User: The target is an SRPBCC domain-containing protein from a Rhodospirillaceae bacterium.

Target sequence: MSNAPEITEAADSTRTLQVSRDFAVPVERLFAAWTDASQTCQWMGPKNVSCRIDRWDFQEGGDYVIVMLSAENKEHAAHGVFGTIDPPNRLTMSWIWQHEGEMQGVETFLDLKFTATTEGASELQLTHTMLPDGEMADAHSDGWQGALECLDAYLAE

Starting binder: SLPGVVGEWNPVFLLQNQSYLRQLQAEAAAAPTPEVQEAIRDTEREIAALEETMREIEEEARRQ

Predicted complex (target, then binder):
């Protein structure tokens, strides 16, 4: 069961998005779905959107690149650097969309906290900070809620 | 927000392209060049493609 997403405005006018969701899998399974590149691309994009991993240097300070294809075969890449890696409890990473426009080069941050709740169950708290405005925060809220729905389906396989 | 596009990153891509188009249009108004005009056309095509894709997803969701 997920809680309604929350978007708050920070003192610097950026936005913080918070999304929480329960999963019926052990916390180690949930953490692996976010950290194993072969799993991550199975759920990060909808099944009608191609997703591939071009880089996954999974260590603190290592870089990553996730590429999604849209209509007209345009590439939209999320890239960044892994921060804290504390299995199975926490993953942080910077998150930068590689595209021409306002988000290009704008660094945002993802903080993922994983908690065992009851036997065989877990919770993800997703916090996405430094989003530049309310429209981008709303769009990311839609994107993460959909991605987490796909993750739930993936883990139920 | 668009419930019918849950799990789609297209709304983020659309906002990025719309912001970029505004930047290009300002640049063209100050100093039109063939390169800037071509970038405007390319960006307009991508916006149209994203909007069409989002409409198709919304229509499919309503049929479900």

Advisor: All structures and changes in binding described here are predicted, not measured.

User: In the first trial, would you keep the binder mutation E46Q or drop it?

Advisor: Keep it; predicted binding improves. Glu46, in the binder's second helix, hydrogen-bonds to the target's Ser70 and His76 and rests against Lys74. Neutral Gln46 retains only the Lys74 contact, while binder Phe13 now reaches target Ser70. Giving up those bonds may let the phenyl ring settle better. This becomes the parent sequence.

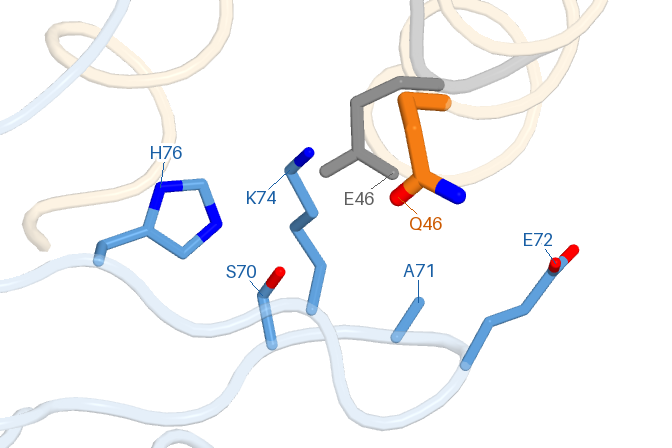
E46Q near target Ser70, Lys74 and His76, with the old side chain gray, the new one orange and target residues blue. These views use one predicted model apiece and draw its polar contacts as dashes; the text follows the consensus of the predictions, so the two can differ.

User: Does E8G make this a weaker binder?

Advisor: Not weaker; stronger, in fact, by prediction. Glu8, in the binder's opening loop, only grazes the target around Asp142. Gly8 forms a backbone-to-backbone hydrogen bond with target Gly143, and binder Phe13 adds a contact with target Val49. Removing an acidic side chain beside another acid probably lets the loop approach more closely. Gly8 joins the parent sequence.

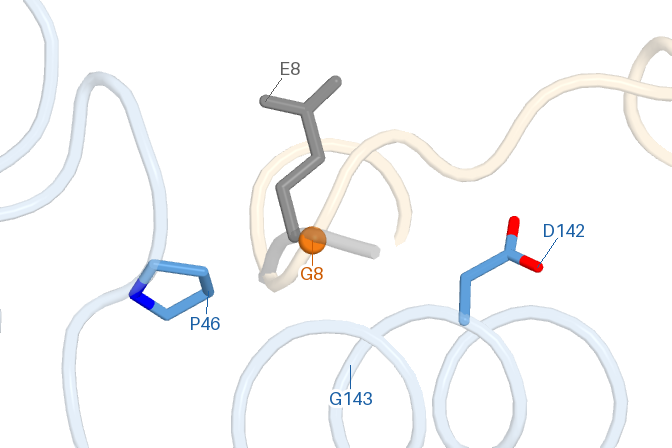
E8G beside target Pro46, Asp142 and Gly143.

User: Predict the consequence of W9Y for target engagement.

Advisor: Much weaker engagement is expected. Trp9, in the binder's first helix, hydrogen-bonds to the backbone of target Met44 and nestles among Pro46, Met68, Trp97, His140, Gly143 and Trp144. With tyrosine, no reliable binding arrangement emerges. Its single ring probably cannot both fill this pocket and reproduce the indole's hydrogen bond.

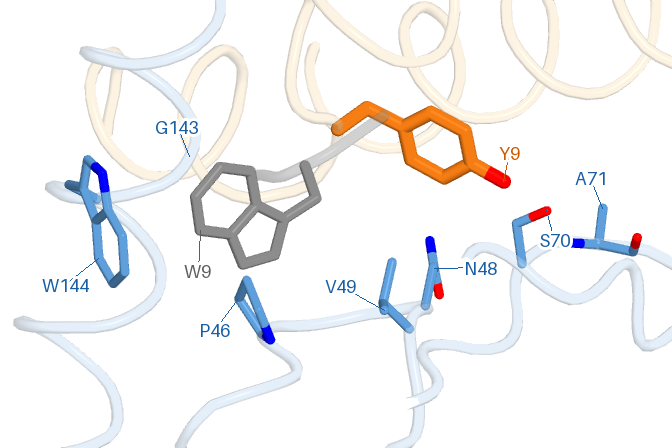
W9Y overlaid on the earlier pose, near target Pro46, Gly143 and Trp144.

User: Is Q23K one to keep or drop?

Advisor: Either way; predicted binding hardly shifts. Gln23, later in the first helix, brushes target Gly101, whereas Lys23 forms a salt bridge with target Glu100. An exposed charge pair may gain little over contact with water. The parent sequence keeps Gln23.

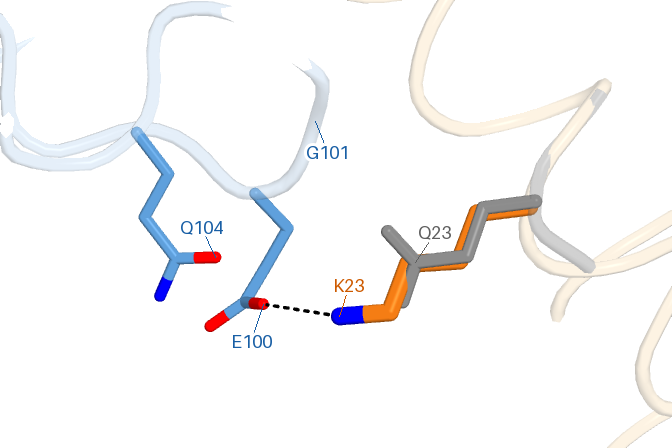
Q23K near target Glu100, Gly101 and Gln104.

User: Can you tell me whether Q46K weakens binding?

Advisor: Yes, it is predicted to be a far weaker binder. Gln46 lies against target Lys74, but Lys46 scarcely reaches it, and binder Phe13 loses target Val49. Repulsion between the two lysines is a plausible cause.

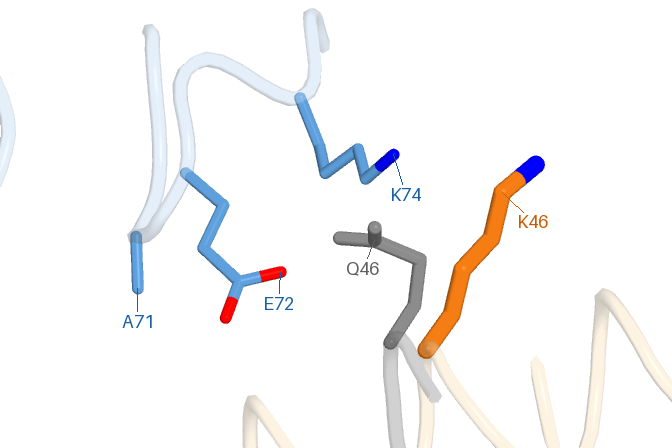
Q46K near target Ala71, Glu72 and Lys74.

User: What would G8F, F13T and R22G together do to engagement?

Advisor: Probably weaken it greatly, and the binder's placement becomes uncertain. In the parent sequence, Gly8 bonds to target Gly143, Phe13 sits among target Val49, Met68, Ser70, His76 and Trp97, and Arg22 pairs with target Glu102. Crowding the loop, removing the ring or losing the salt bridge could each contribute.

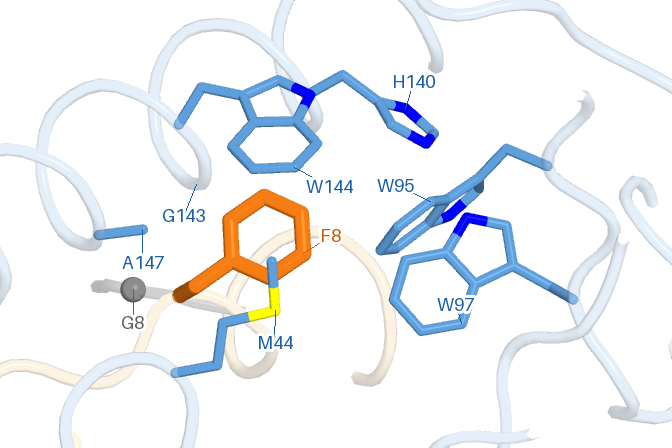
G8F near target Met44, Trp97, His140 and Trp144.

User: Would you keep a variant with G7V, W9N and E60S?

Advisor: Drop it; predicted binding suffers badly, with no dependable pose. Binder Gly7 only skims target Asp142, and Glu60 has no lasting target contact. Replacing the pocket-filling Trp9 with small, polar asparagine is the natural suspect, though this trial doesn't isolate it.

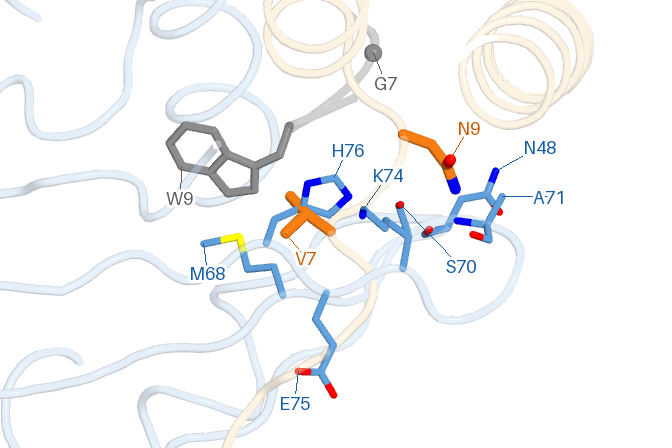
W9N and G7V overlaid on the earlier pose, near target Asn48, Met68 and His76.

User: Do L15N, Q23R and E60Q make a weaker binder?

Advisor: Yes, a much weaker one, as modelled. Leu15, in the first helix, leans on target Glu135 and Met136; Asn15 holds only Met136. Arg23 gains a salt bridge with target Glu102, binder Tyr20 loses target Glu100, and Gln60 stays off the interface. Lost nonpolar packing at position 15 may matter, but the three effects can't be separated.

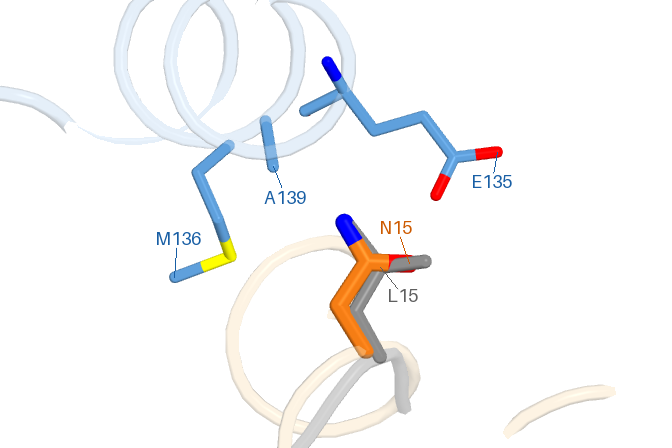
L15N beside target Glu135, Met136 and Ala139.

User: Predict the consequence of R22Q.

Advisor: Far weaker engagement is likely. Arg22, in the first helix, forms a salt bridge with target Glu102. Gln22 instead hydrogen-bonds to target Glu72, with the binder docked differently. The charge pair may therefore help orient this parent sequence.

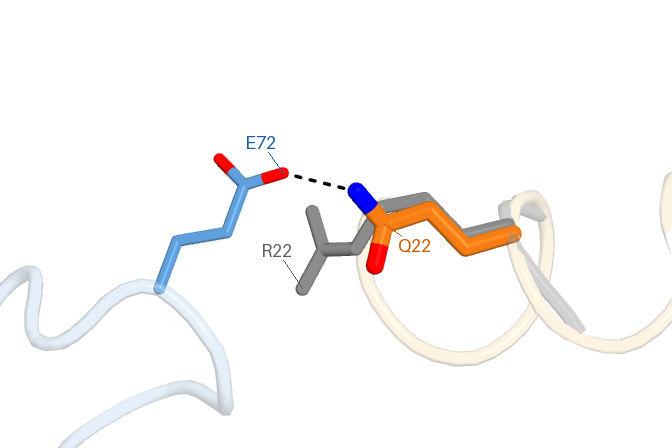
R22Q near target Glu72, with the old binder overlaid on the new pose.

User: Keep or drop W9Y combined with Q46E and T53V?

Advisor: Drop it; computed binding falls sharply. Tyr9 occupies the pocket here, but without tryptophan's bond to target Met44 or its contact with His140. Glu46 regains a hydrogen bond to target Ser70, and Val53 touches target Asn48 as Thr53 does. W9Y is damaging alone, and Q46E reverses a predicted gain, so both may contribute.

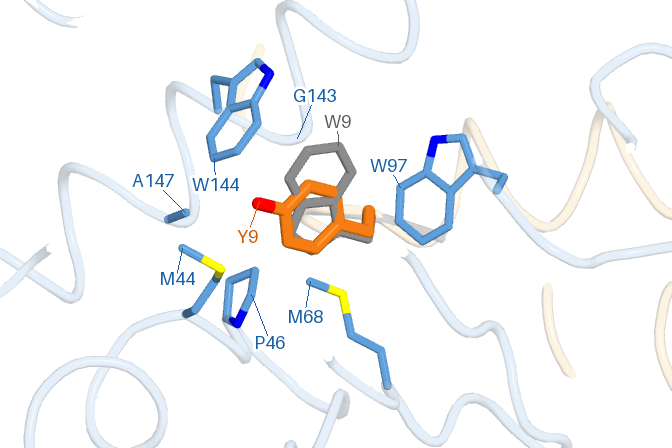
W9Y among target Met44, Pro46, Met68, Trp97 and Trp144.

User: I wonder whether F13N weakens the binder.

Advisor: Yes, the prediction is far weaker binding, without a trustworthy pose. Binder Phe13 covers a largely nonpolar target patch that includes Val49, Met68 and Trp97. Asparagine is probably too small and polar to replace it. This single mutation marks the ring as another anchor.

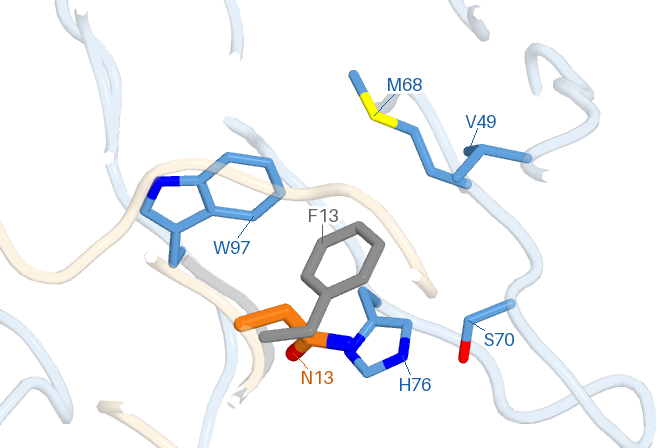
F13N overlaid on the earlier pose, near target Val49, Met68, His76 and Trp97.

User: What do G7Y, P11G and D42E mean for engagement?

Advisor: Probably stronger engagement. Where Gly7 only skims target Asp142, Tyr7 hydrogen-bonds to it through its own backbone. Gly11 gives up most of proline's packing against target Ala139 and Asp142, and position 42 remains off the interface. Binder Val12 gains target Met136, while binder Gln16 reaches target Gly101 and the His99 backbone. The loop and first helix may seat better, though no single mutation can be credited. All three enter the parent sequence.

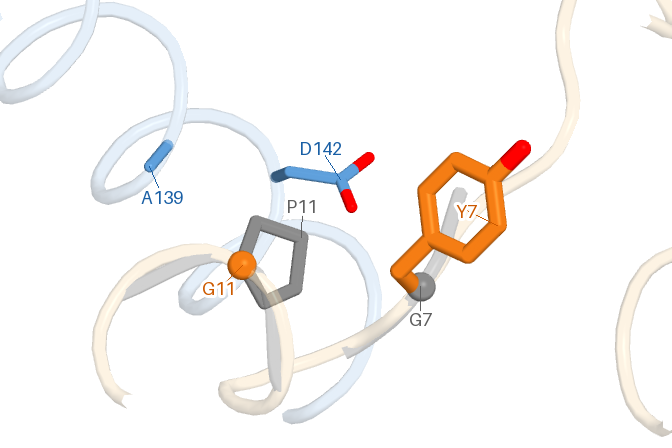
P11G and G7Y beside target Ala139 and Asp142.

User: Would you keep V6Q, Y7D and F13Q as a set?

Advisor: Drop them; predicted binding suffers greatly. Binder position 6 moves from target Gln145 to Gly146, and Asp7 loses the bond to target Asp142, perhaps through charge repulsion. Gln13 hydrogen-bonds to target His76 but abandons the rest of phenylalanine's patch. Binder Gly8 and Trp9 also lose their bonds to target Gly143 and Met44. The result echoes F13N, without isolating position 13.

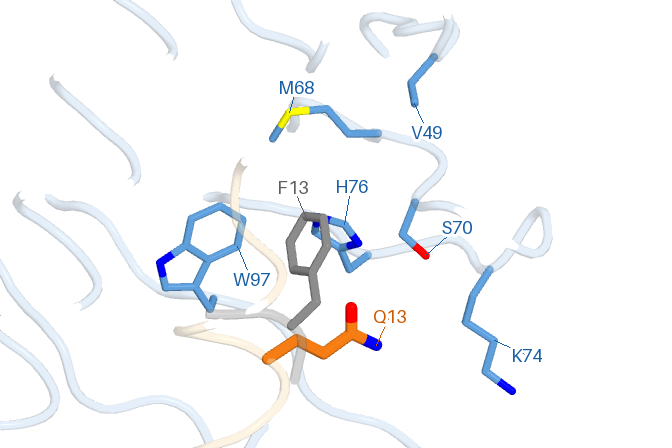
F13Q near target Val49, Met68, His76 and Trp97.

User: Is the binder weaker with V6N, V12I and L15F?

Advisor: Yes, far weaker in the prediction. Asn6 trades target Gln145 for Asp142. Ile12 keeps valine's target neighbors, Trp97, Met136, Ala139 and His140, and Phe15 adds target Glu102 to leucine's contacts. However, binder Gly8 and Gln16 lose their bonds to target Gly143 and His99. The bulkier side chains may nudge the helix out of place.

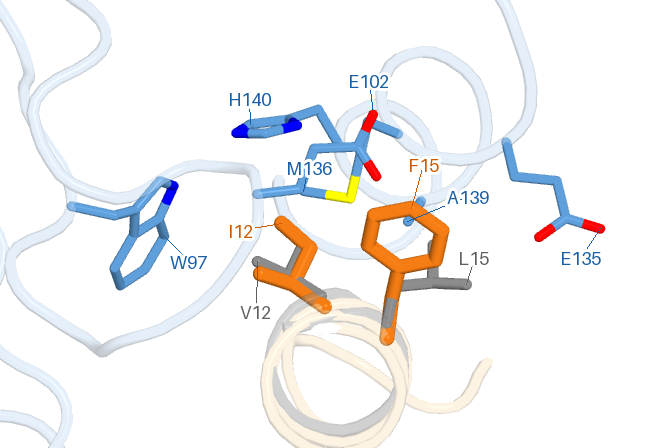
V12I and L15F near target Trp97, Glu135, Met136 and His140.

User: Predict the effect of Q16W on engagement.

Advisor: Probably weaker engagement. Binder Gln16 hydrogen-bonds to the backbone of target loop residues His99, Glu102 and Met103. Trp16 packs more widely, reaching target Gly105 and Met136, but bonds only to His99. Binder Asn10 and Ser19 lose their bonds to target Lys47 and Glu102. A slim amide, able to donate and accept hydrogen bonds, seems to suit this loop better.

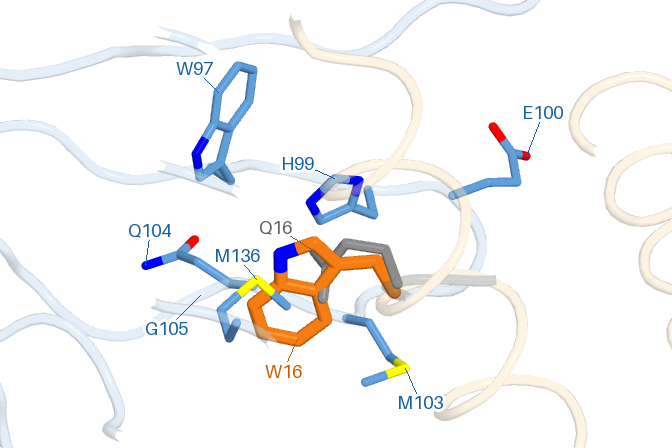
Q16W near target His99, Met103, Gly105 and Met136.

User: And V6N alone: keep or drop?

Advisor: Either way; modelled binding is about the same. Val6 touches target Gln145, while Asn6 touches target Lys47 and Asp142 and bonds to the latter's backbone. This apparently even trade points to V12I, L15F or both as the source of the earlier loss. Val6 stays.

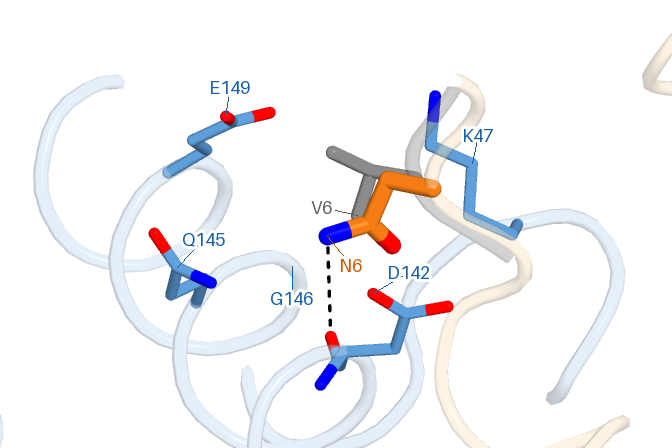
V6N near target Lys47, Asp142 and Gln145.

User: Would V6S, F13H and S19Q weaken binding?

Advisor: Yes, a large loss is predicted, and the binder shifts position. His13 leaves phenylalanine's patch for target Asp142, Ser6 loses target Gln145, and Gln19 gives up serine's contacts with target Gly101 and Glu102. Hydrogen bonds from binder Gly8, Trp9 and Asn10 disappear too. Histidine may be too polar for the patch, although its share of the loss is unknown.

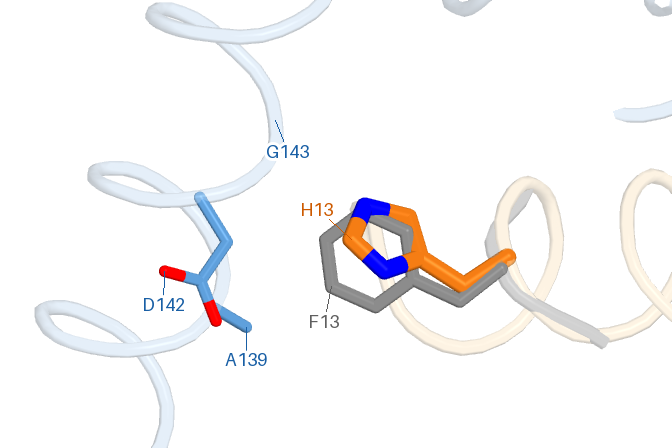
F13H near target Ala139, Asp142 and Gly143, with the old binder overlaid on the new pose.

User: What follows for engagement from L15A?

Advisor: Much weaker engagement is expected. Ala15 still touches target Glu135 and Met136, so its immediate contacts don't explain the loss. Elsewhere, binder Val12 loses target Met136, and Gly8 loses its bond to target Gly143. Leucine's size and shape may hold the helix at a favorable angle.

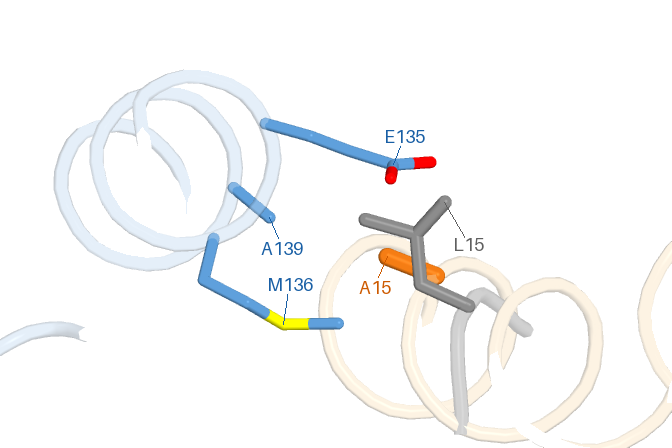
L15A beside target Glu135, Met136 and Ala139.

User: Would you keep or drop Y7G, G8R and Q46E?

Advisor: Drop them; predicted binding suffers. Gly7 loses the bond to target Asp142. Arg8 gains a salt bridge with target Glu149 but gives up glycine's bond to Gly143, while Glu46 still touches target Lys74. The binder shifts, and its Val6, Asn10 and Val12 each lose a contact. The new charge pair apparently cannot offset the combined changes.

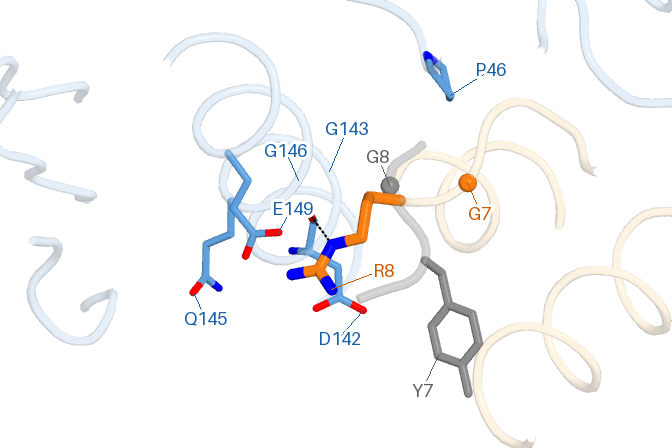
G8R and Y7G near target Pro46, Asp142, Gly143 and Glu149.

User: Which design is best overall, and what does this target want?

Advisor: The best carries G7Y, E8G, P11G, D42E and E46Q. It is predicted to bind far better than the starting binder, with a confidently modelled interface.

Final sequence: SLPGVVYGWNGVFLLQNQSYLRQLQAEAAAAPTPEVQEAIRETERQIAALEETMREIEEEARRQ

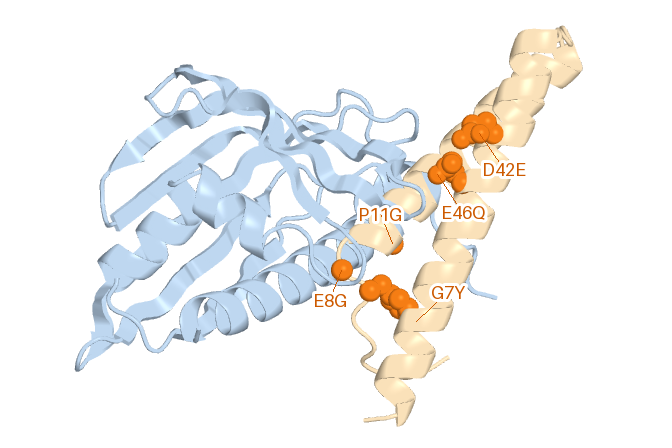
The final complex, with the target pale blue, the binder pale orange and side chains that differ from the start as orange spheres.

The predictions favor two aromatic anchors on the binder's first helix: Trp9, filling its pocket and bonding to target Met44, and Phe13, covering the patch around target Met68 and Trp97. Beside them, they favor Val12 and Leu15, moderately sized nonpolar residues against target Met136, and Gln16 for bonding to the target loop from His99 to Met103. Arg22 is worth retaining, although its salt bridge is absent from the final model.

In the binder's opening loop, they favor Gly8, whose backbone meets target Gly143, with Tyr7 and Gly11 supported only as part of a group. Position 6 accepts valine or asparagine. On the second helix, neutral Gln46 is preferred beside target Lys74.

They argue against smaller or polar replacements for the anchors, resizing Leu15, bulk at positions 8 and 16, and charge at 46, especially lysine. New peripheral salt bridges bring no evident predicted gain, while the backbone hydrogen bonds around the anchors appear worth preserving.